# Reshaping a minibinder against a DnaD domain protein

The starting design is an 86-residue helical minibinder that lays its second and third helices against a bacterial DnaD domain protein. All the structures and changes in binding described here come from computation, not experiment.

Target sequence: MFSHQSLEPADPYAKPAYSLDELKSFQQQENTAQLIFIAEQYLGRTLSPADMKSILFFTDKLHFSDDLIDYLLQYCVERGKKDFRYIEKVAIAWAEAGITTPAQAEGHVSRYDKNVYSIMNALGKTNTPARNELTYIRRWTEEFCFELDVILEACGRTVLATDRHRFAYADSILAAWYKAGVRHVADIARLDSSYQKERASRPARSGSTAEYNSFMHSSYDFDALEEALLKQ

Starting binder: MLAELRELARLPPASQRRFFRAGIFILDQARRAAARGEDDDPFGANNPRVRELLRRLRRQLPRYRPRVRQGVRLVIREIERLARRR

This is the structural model for those sequences.
Amino acid sequence: MFSHQSLEPADPYAKPAYSLDELKSFQQQENTAQLIFIAEQYLGRTLSPADMKSILFFTDKLHFSDDLIDYLLQYCVERGKKDFRYIEKVAIAWAEAGITTPAQAEGHVSRYDKNVYSIMNALGKTNTPARNELTYIRRWTEEFCFELDVILEACGRTVLATDRHRFAYADSILAAWYKAGVRHVADIARLDSSYQKERASRPARSGSTAEYNSFMHSSYDFDALEEALLKQ
Amino acid sequence: MLAELRELARLPPASQRRFFRAGIFILDQARRAAARGEDDDPFGANNPRVRELLRRLRRQLPRYRPRVRQGVRLVIREIERLARRR
Repeated sequence: MFSHQSLEPADPYAKPAYSLDELKSFQQQENTAQLIFIAEQYLGRTLSPADMKSILFFTDKLHFSDDLIDYLLQYCVERGKKDFRYIEKVAIAWAEAGITTPAQAEGHVSRYDKNVYSIMNALGKTNTPARNELTYIRRWTEEFCFELDVILEACGRTVLATDRHRFAYADSILAAWYKAGVRHVADIARLDSSYQKERASRPARSGSTAEYNSFMHSSYDFDALEEALLKQ
Repeated sequence: MLAELRELARLPPASQRRFFRAGIFILDQARRAAARGEDDDPFGANNPRVRELLRRLRRQLPRYRPRVRQGVRLVIREIERLARRR
């Protein structure tokens, strides 16, 4: 007998609960001493047992080469990120993307950086993105999985609509498009035509009032959100 | 200079390039700290961890091909130069 969905939700990138014996075995390898030495150079501190388990995870579960681990650490430290919980998130993202070499990682992060720069520029900003801004960008690219062209369309509409709270405004547009099943720029044009025809044929209360308000104007909520984020 | 050093660091076998790449990274970080005027630089040659890295790089110098060796020597020299300005 087989089941319809026998695939357990065992995350293939989940970090194992490594035993002390496994950690000891890993630490006794000659190559591990060099990895730890390099990591301590980059981080400017001694590694804890938890940090060493993170490196074991990269080697054992994610199958990262030493060169890829070296590049991973440099990448995170260059961005001021020295916490292995963050470094693990990056490592998992690279494993999920099928990255196995430093060259692939370099290409991946270069494209990501270009997309971040394009989005920042489209929203009228030329500076390094703040943490909350990167959270929005990650939501659009990773959670909603939009291509850059769709994101830039929402950014263009945002700039025309407001000078304030542009990330939150663009997020409301992209969230509405995500709910409506938008995947490509052409879907946006079709959606816009549908809303305009519906408005023209039903001048009374629209059944899409909540969607309309969410799509076009939610600036009142954005002031409260911005204040909360600034108190971080 | 750093871009050229990074290209040179691609040439050695995997077992030899680890410390060279680390040296280039440390130099980059030390240069950035010097530009900001920071006295307490964890990547400067006064740091014992950095001194040990430089010692390991020097020990490996004969194993590098000549052009790569020149790059490694430049990395060592520049890290030490930045420390002397303190």

On binder helix 2, R17, R18 and R21 form salt bridges with the target's D66 and D67, while F19, A22 and F25 cover a stretch running from the target's Q34 across I38 and Y42 to E78. Helix 3 sets E52, L53 and R56 against the target's F37, and its R49 reaches the target's loop at G44 to T46. Each variant is compared with the reference, the best design up to that point.

## F43K and L53W

With F43K and L53W, the binder ranks far lower. In the reference, its loop residue F43 rests on the target's Y42, and L53 on the target's F37. Lysine puts a charge in place of an aromatic ring, and tryptophan may crowd the space beside F37. The variant cannot be placed reliably on the target, so both explanations are inferences.

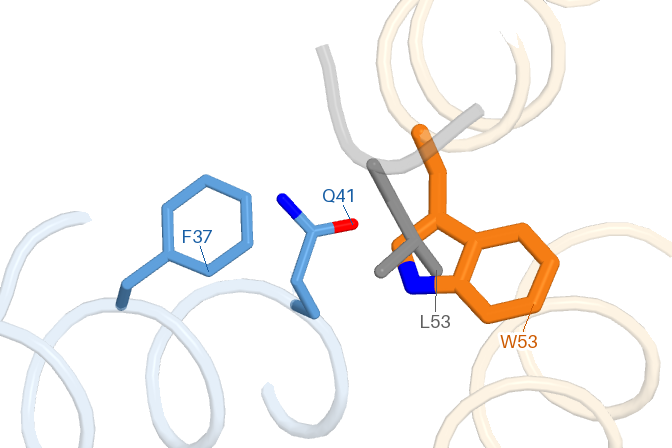
L53W is overlaid on the earlier pose near F37 and Q41, with the old side chain gray, the new one orange and target residues blue. These views use one predicted model apiece and draw its polar contacts as dashes; the text counts only contacts that most of the models share.

## R10H and R18E

Together, R10H and R18E are predicted to impair binding severely. Binder R10 only grazes the target's E106, but R18 hydrogen-bonds to the target's N31 and Q34 and pairs with D66. No dependable pose emerges, plausibly because glutamate brings negative charge to an already acidic patch.

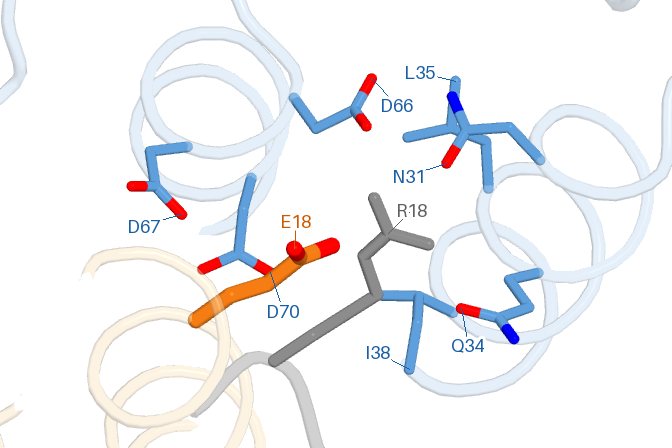
R18E is overlaid on the earlier pose near the target's N31, Q34, D66 and D67.

## F25S and R56F

The predicted effect of F25S with R56F is strongly negative, and the binding mode becomes uncertain. The binder's F25 ring spans the target's Y42, Q74, V77 and E78, a surface that serine is too small to cover. R56F also changes a partner of the target's F37, so the loss cannot be assigned to one site.

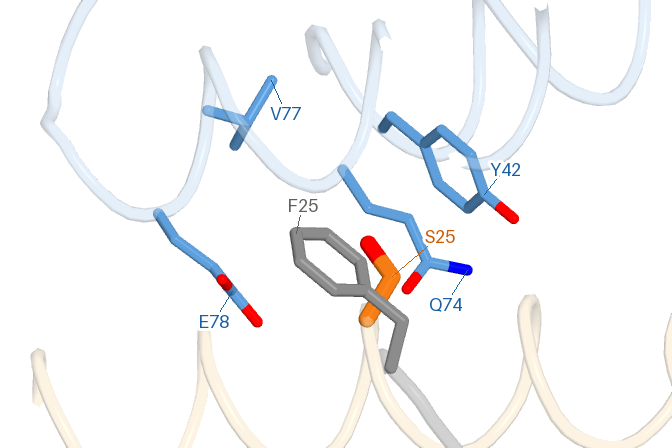
F25S is overlaid on the earlier pose near the target's Y42, Q74, V77 and E78.

## A22R and E52K

The modelled interaction gets much weaker with A22R and E52K, leaving no convincing complex. Binder A22 fits against the target's I38 and Y42, where a long, charged arginine probably lacks room. E52K reverses a charge beside the target's F37 and may also contribute.

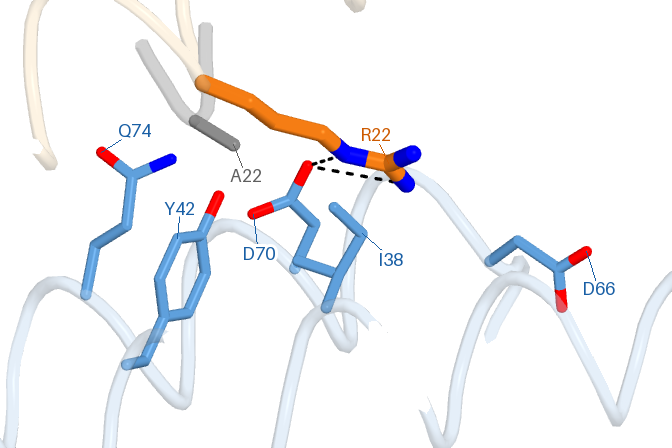
A22R is shown with the target's I38, Y42, D70 and Q74.

## R18I and F25L

Combining R18I and F25L ranks the binder far below the reference. Isoleucine cannot make the binder R18's polar bonds to the target's N31, Q34 and D66, and it branches close to the backbone. Leucine keeps position 25 hydrophobic but lacks the flat ring that meets the target's Y42. Either could account for the unsettled pose.

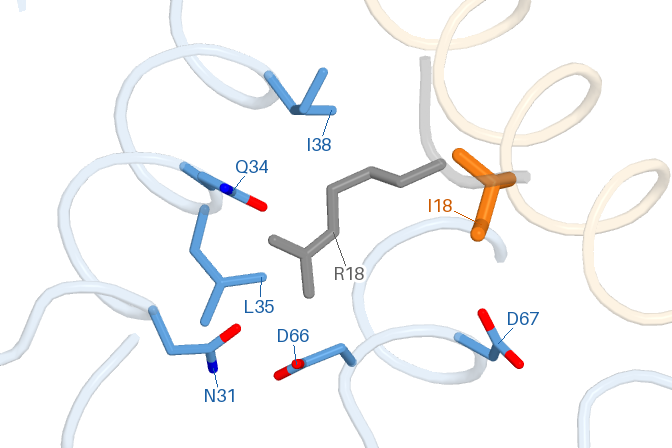
R18I is overlaid on the earlier pose near the target's N31, Q34, I38 and D66.

## I26V and L53I

I26V and L53I have a large negative predicted effect. Binder I26 only brushes the target's Q41, and L53 lies against the target's F37. Isoleucine's earlier branching might spoil that fit, but the contacts do not really explain why such conservative replacements leave no trustworthy pose.

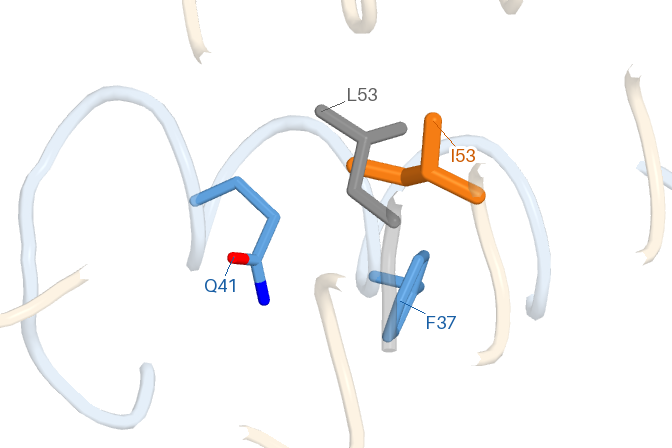
L53I is shown beside the target's F37 and Q41.

## F19L and V50L

The pair F19L and V50L is predicted to improve binding. The binder's F19 contacts the target's Q34, F37 and I38, whereas leucine keeps only F37. Position 50 skims the target's Q41 both before and after. Binder R18 shifts, gaining a salt bridge to the target's D67 while losing its hydrogen bond to N31 and its packing against Q34. The smaller leucine may let helix 2 settle differently, though neither replacement is tested alone. Both enter the reference.

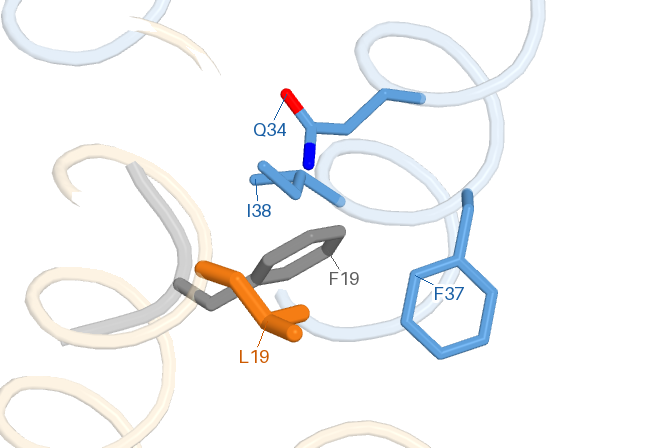
F19L is shown with the target's Q34, F37 and I38.

## R49Q and E52R

With R49Q and E52R, the modelled interaction is essentially unchanged. Glutamine at binder position 49 still contacts the target's Q41, G44 and R45, but loses arginine's salt bridge to E40 and hydrogen bond to T46. The new R52 stays against the target's F37 and takes over the bridge to E40, which may offset the loss. The reference stays as it is.

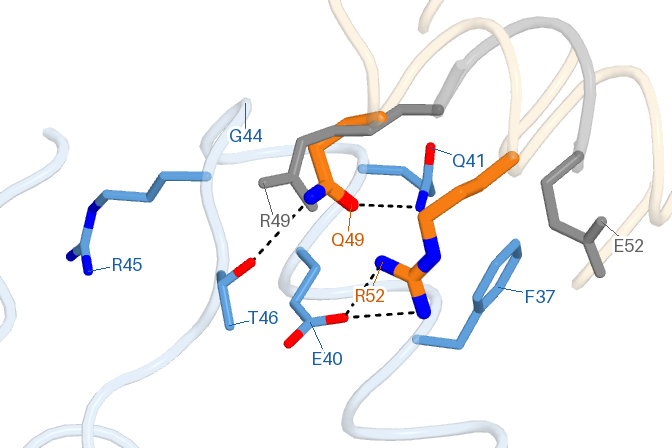
R49Q and E52R are shown with the target's F37, E40, Q41, G44, R45 and T46.

## Q29M and R51Q

The variant carrying Q29M and R51Q ranks higher. Binder Q29 hardly reaches the target's V77 and E78, while methionine lies against E78, and binder R32 gains a salt bridge to that glutamate. Meanwhile the binder's F25 lets go of E78, and its L19 lets go of the target's F37. Position 51 has no persistent contact in either form, so a better fit around E78 is the likelier explanation, though unproven. Both replacements are carried forward.

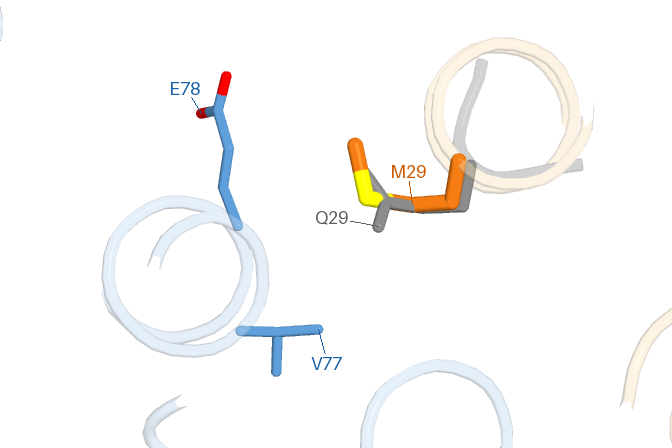
Q29M is shown beside the target's V77 and E78.

## A22G and F25R

A22G with F25R is predicted to weaken binding greatly, and the binder finds no clear position. Glycine removes the methyl group facing the target's I38 and Y42 and tends to loosen helices. Arginine replaces the ring against the target's Y42, Q74 and V77 with a flexible, charged chain. Both probably erode the same hydrophobic patch.

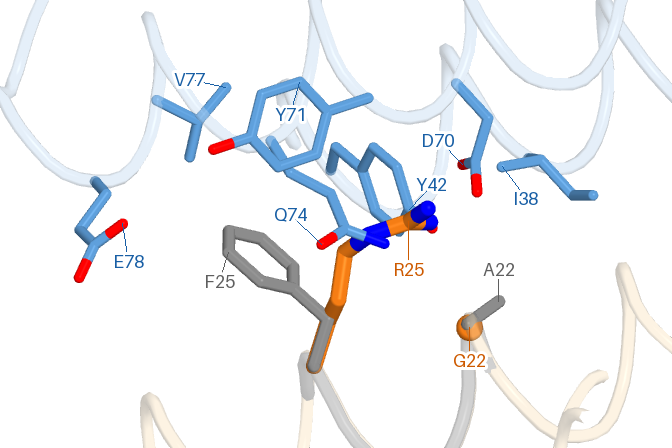
A22G and F25R are overlaid on the earlier pose near the target's I38, Y42, Q74 and V77.

## L53A and R56W

Making L53A and R56W ranks the design much lower. Here a pose survives: binder A53 touches the target's Q41 instead of F37, while W56 keeps contact with F37. The binder picks up some packing elsewhere, but its R17 loses the salt bridge to the target's D67, and its R49 loses a backbone hydrogen bond to Q41. A larger ring one turn away apparently cannot stand in for the leucine, although tryptophan could itself be disruptive.

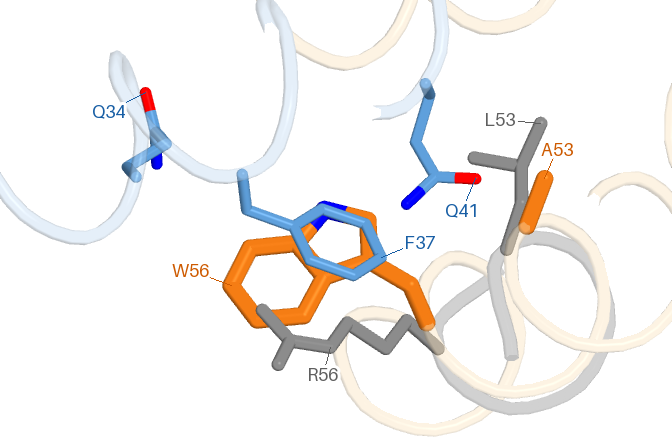
L53A and R56W are shown with the target's Q34, F37 and Q41.

## S15P and P42Q

The modelled interaction gets stronger with S15P and P42Q. Binder position 15 keeps its backbone hydrogen bond to the target's Q34, and proline may steady the start of helix 2. In the binder's loop, P42 makes no lasting contact, but glutamine hydrogen-bonds to the backbone of the target's Q41 and Y42 and rests against G44. Binder L53 also gains contact with the target's Q41. The new hydrogen bonds are a plausible source of the gain, though the two replacements are not separated. This becomes the reference.

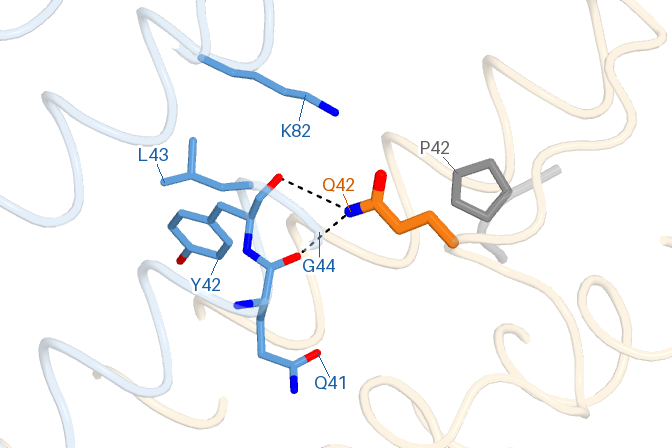
P42Q is shown with the target's Q41, Y42, L43 and G44.

## R18N and F25D

For R18N with F25D, the predicted effect is sharply negative, with no well-defined complex. Asparagine is probably too short to follow binder R18 to the target's D66 and D67. Aspartate puts a charge, costly to bury, where the ring covered the target's Y42 and V77.

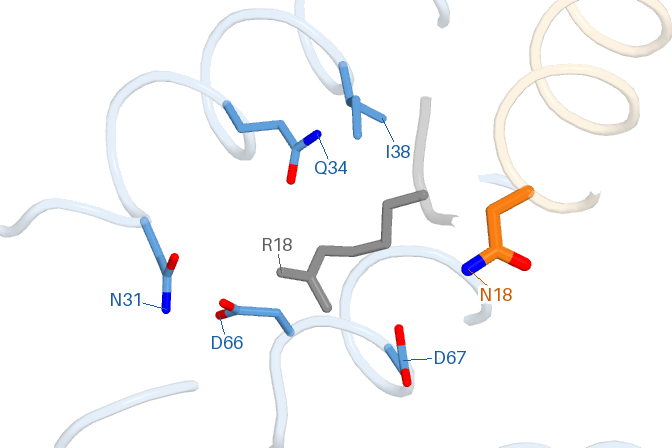
R18N is overlaid on the earlier pose near the target's Q34, D66 and D67.

## P15S and F25E

P15S and F25E together rank far lower and give no reliable pose. Serine at binder position 15 made the same backbone bond to the target's Q34 in earlier references. Suspicion therefore falls on the glutamate, which replaces aromatic packing against the target's Y42, Q74 and V77 with a negative charge.

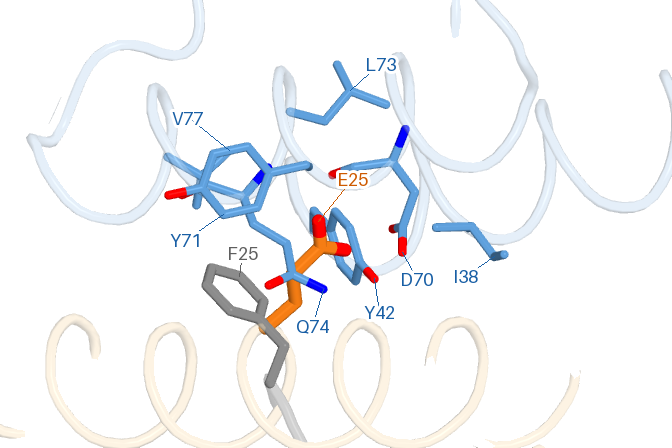
F25E is overlaid on the earlier pose near the target's Y42, D70, Q74 and V77.

## A14E and R18I

A14E with R18I is predicted to impair binding heavily, and the placement is again uncertain. Binder A14 has no regular target contact, though glutamate there could be repelled by the acidic surface. Isoleucine forfeits R18's bonds to the target's Q34, D66 and D67. Its appearance in two such losses suggests that a short, branched side chain fits poorly here.

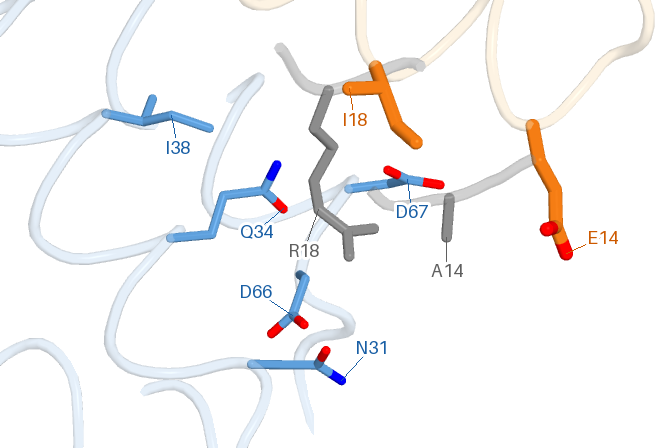
A14E and R18I are overlaid on the earlier pose near the target's Q34, I38, D66 and D67.

## F25P and R49F

With F25P and R49F, the modelled interaction gets far weaker and no firm pose remains. Proline removes the ring facing the target's Y42 and is likely to kink binder helix 2. Phenylalanine at binder position 49 may be too rigid to lie along the target's Q41, G44 and R45 as arginine does.

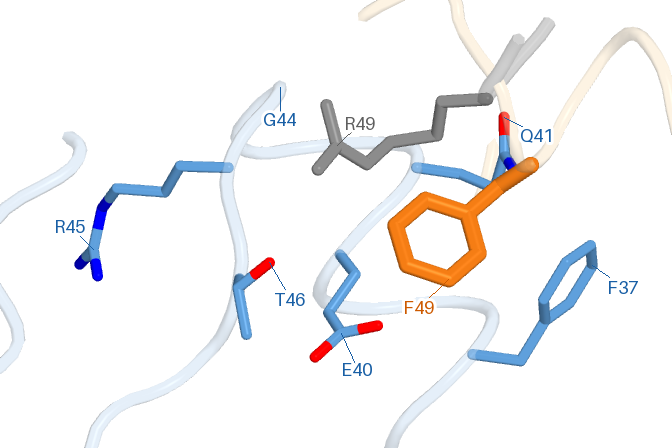
R49F is overlaid on the earlier pose near the target's Q41, G44 and R45.

## R17V and R18M

R17V with R18M ranks about level with the reference, which is retained. Binder V17 loses the salt bridge to the target's D67. M18 gives up arginine's bonds to the target's Q34, D66 and D67, but lies against D67 and D70. Elsewhere, binder L19 regains the target's F37, M29 moves from the target's E78 to V77, and R21 loses its bridge to the target's D70. Positive charge at positions 17 and 18 thus appears dispensable, at least with a long, flexible side chain at 18.

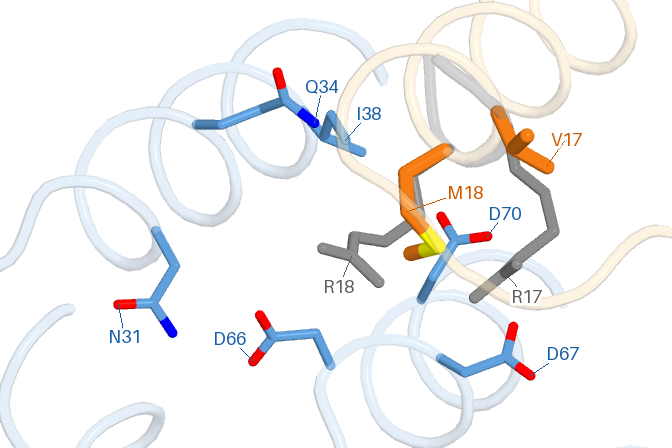
R17V and R18M are shown with the target's Q34, D66, D67 and D70.

## The resulting design

The best design carries S15P, F19L, Q29M, P42Q, V50L and R51Q. It ranks far higher than the start, and its interface is predicted with confidence.

Final binder: MLAELRELARLPPAPQRRLFRAGIFILDMARRAAARGEDDDQFGANNPRLQELLRRLRRQLPRYRPRVRQGVRLVIREIERLARRR

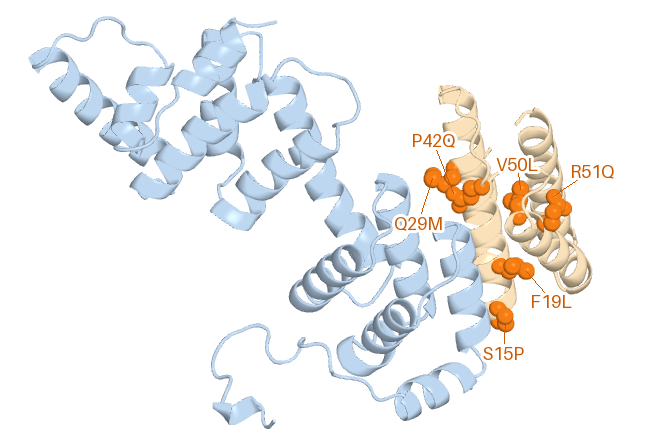
The whole final complex is shown with the target pale blue, the binder pale orange and the side chains that differ from the start as orange spheres.

## What this target wants from a binder

Because replacements come in pairs, preferences at single positions remain inferences. The predictions favor a hydrophobic center, with binder A22 and F25 over the target's I38, Y42 and V77, and binder L53 against the target's F37. Every variant that alters one of these three ranks far lower, even with a similar side chain.

Toward the target's D66, D67 and D70, the predictions favor a long, unbranched side chain at binder position 18, either arginine or methionine. At the edges, the higher-ranking designs have binder L19, M29 and R32 by the target's E78, and a glutamine at binder position 42 that bonds to the target's backbone. Binder position 49 accommodates arginine, or glutamine when R52 accompanies it.

The changes to avoid are losing the ring at binder position 25, resizing 22, reshaping 53, and putting an acidic, short or branched residue at 18.